# Interface edits in a minibinder against a bacterial carrier domain-containing protein

The binder covered a largely helical surface of a bacterial carrier domain-containing protein, where a hydrophobic patch was bordered by acidic side chains. All structures and binding outcomes described here were computed, not measured.

Target sequence: MRYAAMPPDFLKEETAMNDATIELESALEDKLRAFLVRLLKLDEDQPLPADADLIQQIGLDSIEAFDAIATLHELLDAVIPENFNPKVVNSIRTLARYVLDAFGDEAARRFVALDLETVTAFDAEEDL

Starting binder, 64 residues: RSFIEVLEEIAKQFPKEFQEKAYRMIRIFRLFAKEMGEPESEEAEKKFIKLFIKRLKRLIRRKQ

Predicted complex (target, then binder):
Amino acid sequence: MRYAAMPPDFLKEETAMNDATIELESALEDKLRAFLVRLLKLDEDQPLPADADLIQQIGLDSIEAFDAIATLHELLDAVIPENFNPKVVNSIRTLARYVLDAFGDEAARRFVALDLETVTAFDAEEDL
Amino acid sequence: RSFIEVLEEIAKQFPKEFQEKAYRMIRIFRLFAKEMGEPESEEAEKKFIKLFIKRLKRLIRRKQ
């Protein structure tokens, strides 16, 4: 079936950014914020807007960026792609867009539903 | 020796079936190091080595 008869809804225009997608992206941003706070042991009272540059806002360095990306993929049961773009960690918003683009809505919903206890447990598990 | 070479030496000490995963982690870290800089102190290097080893041990503990 060609989509010529119903083109507006599948072309990633205004309908691609429908209310459900906007709500999912917002929930994902909120979850990613909580994820970073727990993983990096940030001050819970520190403002962390979704569009803020993480290097500027929290002093994100290469070690923390690696830890965040590696842990994110582990929680998603996924492998970091060989062509991974490190600018994905520029902000919570770019991270959210990455999750949606790379893994789709279903995976994003699973991540939103995760209990983040396992994130904190990474530091609590003795590695030696 | 470079910091990257140290990480590669550590990766070789792990079971062979996990070495490719270790090398992949090193490649990803290099991408971040290019954007944000490599660790510039011995303390920062030690911090990453601990993290790297911890993640490799987690992979082994998961039986894959």

The binder's second helix lay across target F66, I80, F84 and P86, and the following loop met target I55 and S62. Its third helix ran past target I63, D67, E74 and F122. Each variant was compared with the template, the best design up to that point. Edited positions always refer to the binder.

## Variant 1

Here I to L at position 28 was examined, and predicted binding was essentially unaffected. Leucine kept the contacts with target F66 and I80 and also reached I69 and F84. The wider packing brought no clear benefit, and the starting design remained the template.

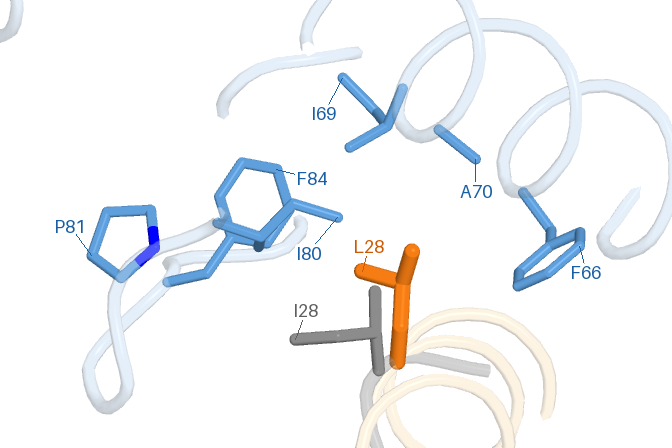
I to L at position 28, with the old side chain gray, the new one orange, and target residues including F66, I69, I80 and F84 blue. The close-ups each come from a single predicted structure, whose polar contacts are dashed; the text counts only contacts that most of the models share.

## Variant 2

The effect of L to T at position 51 on modelled binding was neutral. Leucine had rested against target D67 and F122, whereas the smaller threonine only grazed D67. That packing appeared dispensable, and the template was unchanged.

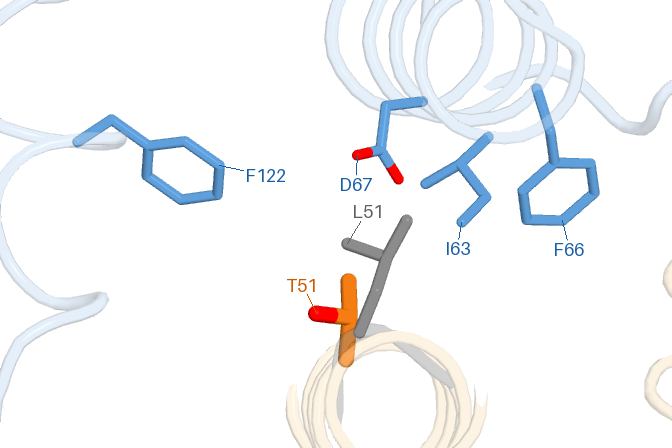
L to T at position 51, near target D67 and F122.

## Variant 3

R to K at position 27 with R to M at position 55 yielded a binder predicted to grip about as firmly as the template. Lysine preserved the salt bridge to target E82. Methionine gave up the bridges to target D67 and E74 but lay against F66 and A70, perhaps compensating through hydrophobic contact. Neither edit was kept.

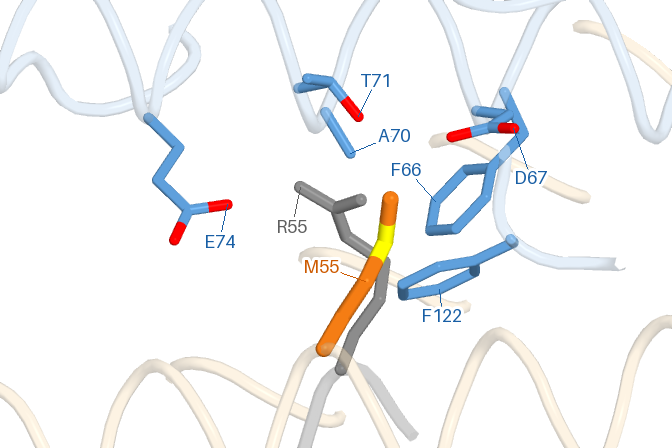
R to M at position 55, near target F66, D67, A70 and E74.

## Variant 4

Together, F to W at position 29, F to E at position 48 and R to K at position 55 were expected to lower affinity. Tryptophan added a hydrogen bond to target S62, but glutamate lost the packing against target I63 and F66, and lysine held only target D67. A carboxylate beside the hydrophobic patch was a plausible cause, although no edit was isolated. All were discarded.

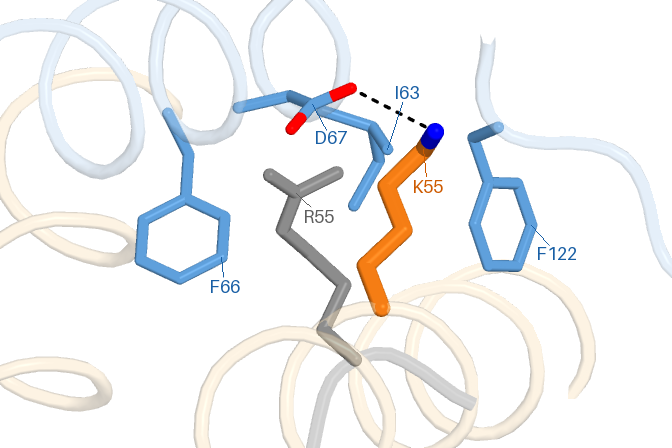
R to K at position 55, near target F66 and D67, with the old binder laid onto the new pose.

## Variant 5

When F to I at position 48 was examined, predicted binding was greatly diminished. Phenylalanine had spanned target I63 and F66, while isoleucine reached only I63. Binder F29 and P39 also lost touch with target I63, suggesting that the ring supported the surrounding packing. The template kept F48.

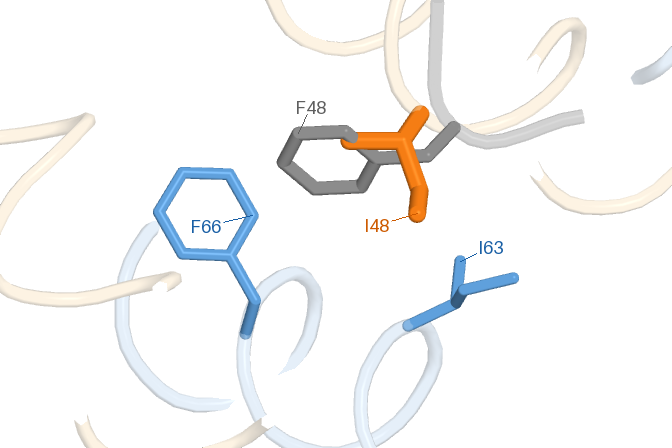
F to I at position 48, beside target I63 and F66.

## Variant 6

The combined effect of I to V at position 28, F to I at position 32 and A to V at position 33 on computed binding was neutral. Binder V28 still met target F66 and I80, and position 33 stayed marginal. Binder I32 lost target I69, P86 and V89 but held S62, A65, F66 and F84, so a ring seemed unnecessary there. The edits were not adopted.

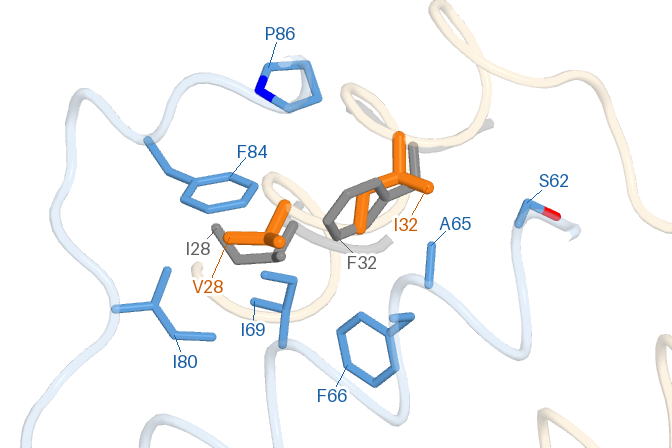
F to I at position 32 and I to V at position 28, near target F66, I80 and F84.

## Variant 7

I to L at position 28 with M to Q at position 36 gave a binder predicted to grip far less firmly. Leucine packed as in variant 1, where it was neutral, which pointed to glutamine. This residue kept methionine's contacts with target I55 and S62 but lost D61 and A65, and its polar amide probably suited the partly nonpolar site poorly. The pair was dropped.

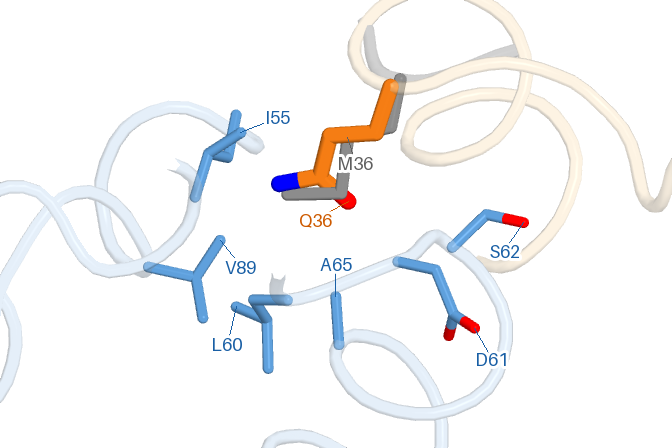
M to Q at position 36, near target I55, D61, S62 and A65.

## Variant 8

F to L at position 32 was expected to leave affinity intact. Leucine lost target S62 and I69 but still covered A65, F66, F84, P86 and V89, apparently supplying enough hydrophobic bulk. The template did not change.

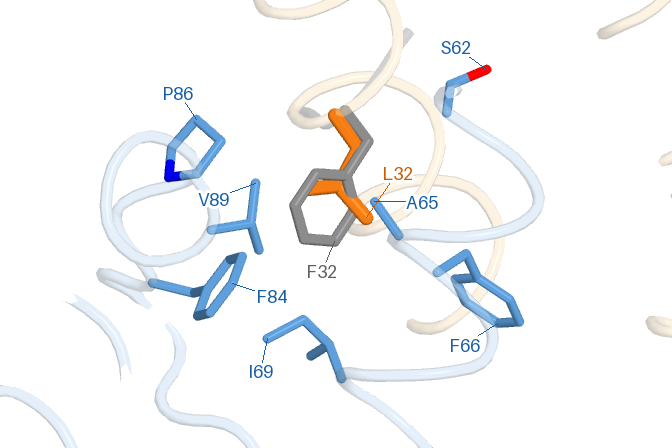
F to L at position 32, among target A65, F66, F84, P86 and V89.

## Variant 9

R to N at position 24, I to L at position 28 and A to V at position 44 were examined together, and modelled binding was unaffected. Asparagine forfeited the salt bridge to target E82 and the hydrogen bond to the I80 backbone. Leucine added contacts with target I69, A70 and F84, and valine settled against I63. Gains and losses may have cancelled, and nothing was carried forward.

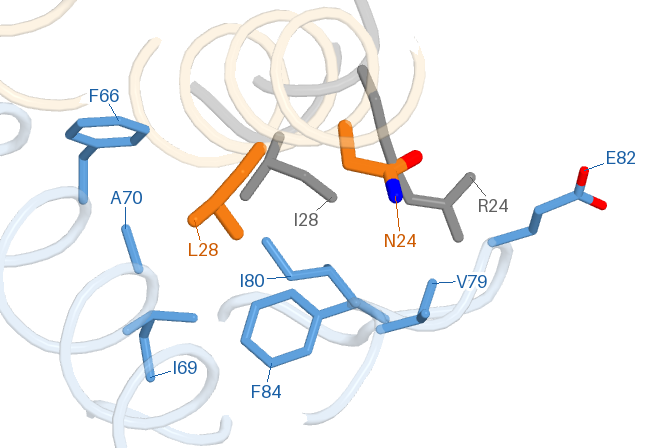
I to L at position 28 and R to N at position 24, near target F66, I80 and E82.

## Variant 10

The effect of F to A at position 48 on predicted binding was a reduction. Like isoleucine, alanine touched target I63 but missed F66, again suggesting that the ring's reach mattered. Its penalty was milder, possibly because neighbouring contacts survived. F48 was retained.

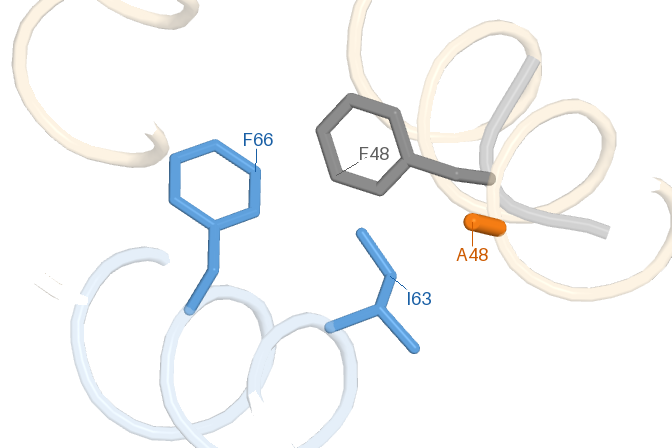
F to A at position 48, beside target I63 and F66.

## Variant 11

M to I at position 36 yielded a binder predicted to grip more firmly, and it became the template. Isoleucine kept target I55, D61 and S62 and lost A65, so the contacts alone did not explain the gain. A less flexible side chain may have steadied the loop while, unlike glutamine, remaining hydrophobic.

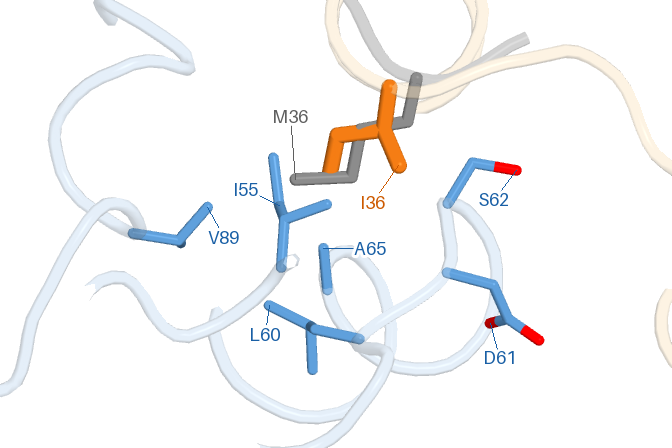
M to I at position 36, near target I55, D61 and S62.

## Variant 12

L to S at position 31 with R to K at position 55 was expected to raise affinity. Serine stayed against target P86. Lysine preserved the salt bridges to the acidic target residues D67 and E74 and the hydrogen bond to T71, while binder R62 gained a hydrogen bond to the backbone of target E74. Neither edit could be credited alone, and both entered the template.

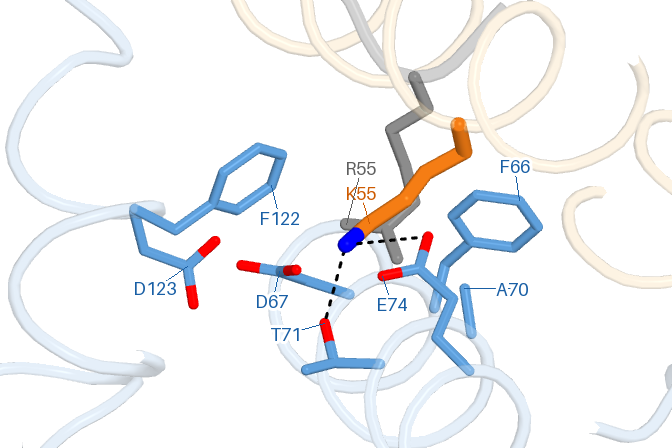
R to K at position 55, near target D67, T71 and E74.

## Variant 13

Here E to K at position 20, F to H at position 32 and K to R at position 50 were examined, and computed binding was sharply diminished. Lysine removed a negative charge near target E82, and arginine reached target F122. Histidine lost target I69 and F84. Since aliphatic replacements had shed contacts without penalty, its polarity was a likely but unproven cause. The set was discarded.

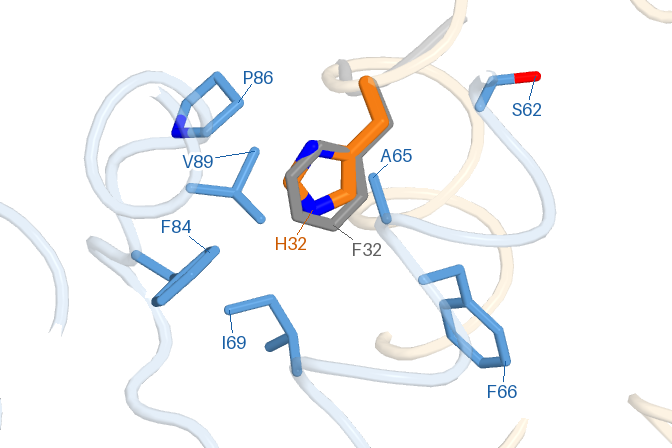
F to H at position 32, among target F66, I69, F84 and V89.

## Variant 14

The effect of F to H at position 29 with A to Y at position 44 on predicted binding was a large reduction. Histidine lost target I63, tyrosine pressed against target D61 and I63, and the backbone of binder G37 lost its hydrogen bond to target S62. Added polarity, crowding or both could have been responsible. Neither edit was kept.

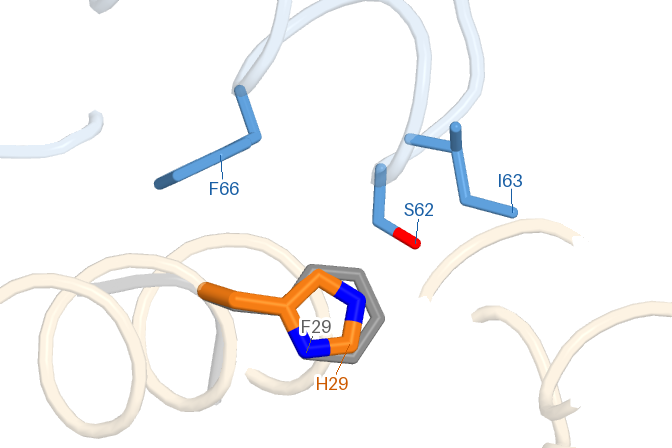
F to H at position 29, beside target S62, I63 and F66.

## Variant 15

On the updated template, F to L at position 32 gave a binder predicted to grip just as firmly. Leucine lost target S62, I69 and F84 but held A65, F66, P86 and V89, which again seemed sufficient. The template stayed as it was.

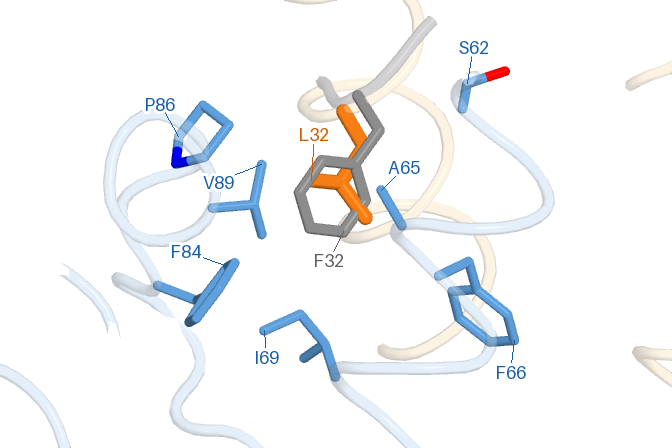
F to L at position 32, near target A65, F66, P86 and V89.

## Variant 16

Together, L to T at position 7, I to L at position 28 and F to L at position 32 were expected to raise affinity, and all joined the template. Binder L28 picked up target A70 as well as I69 and F84, two contacts that position 32 gave up. Binder S31 gained a hydrogen bond to the backbone of target F84. Each leucine had been neutral alone, so they may have complemented one another. Position 7 made no lasting target contact, but an indirect contribution could not be excluded.

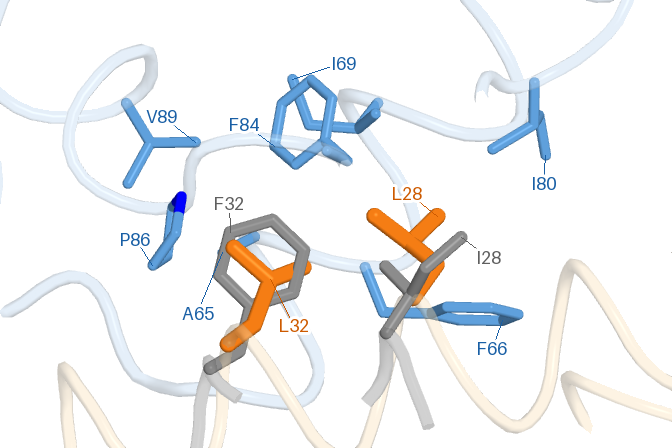
F to L at position 32 and I to L at position 28, near target F66, I69 and F84.

## Variant 17

When K to I at position 54 was examined, modelled binding was unaffected. Isoleucine still lay against target F122 and D127 but lost the salt bridge to D127, which thus appeared dispensable. The edit was not adopted.

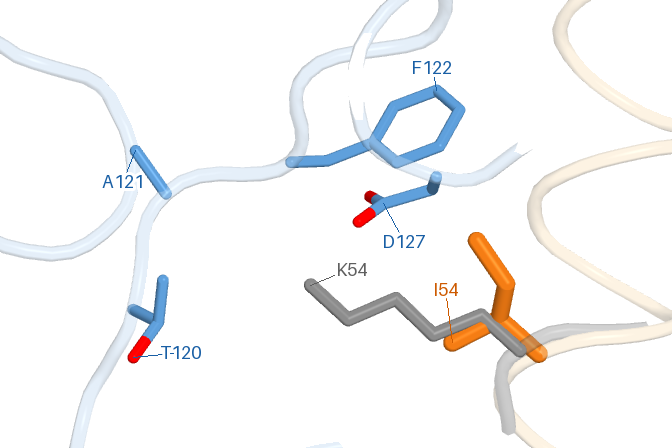
K to I at position 54, beside target F122 and D127.

## The resulting design

Variant 16 was the best overall and was predicted to bind far better than the start. Its changed residues were T7, L28, S31, L32, I36 and K55.

Final sequence: RSFIEVTEEIAKQFPKEFQEKAYRMIRLFRSLAKEIGEPESEEAEKKFIKLFIKKLKRLIRRKQ

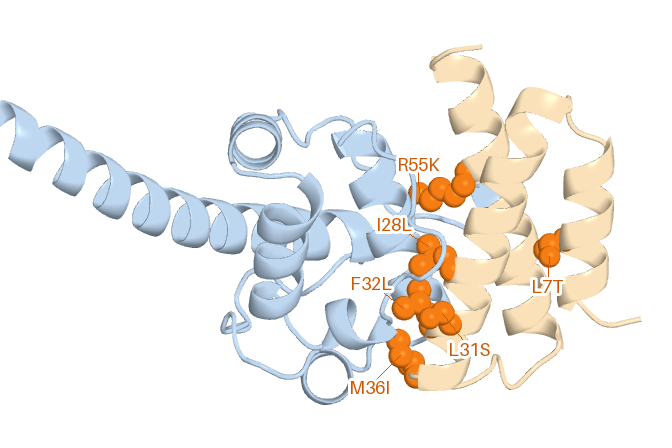
The final complex, with the target pale blue, the binder pale orange and side chains differing from the start as orange spheres.

## What the predictions favored

The predictions favored hydrophobic cover over target I63, F66 and F84. At binder position 48, phenylalanine reached both target I63 and F66 and outperformed the smaller residues tried. Binder F29 also seemed worth keeping, though it was never edited alone. Positions 28 and 32 accepted several nonpolar side chains, with paired leucines in the best design, and position 36 preferred isoleucine against target I55.

At the acidic rim, the best design placed binder R27 at target E82, binder K55 at target D67, and binder R58 and R62 at target E74, although several salt bridges proved replaceable. Binder S31 and K55 were favored as a pair.

The models argued chiefly against shrinking F48 and against polar residues in the hydrophobic centre. Variants with histidine at binder position 29 or 32, glutamine at 36 or glutamate at 48 all had weaker predicted binding, though each carried other edits too.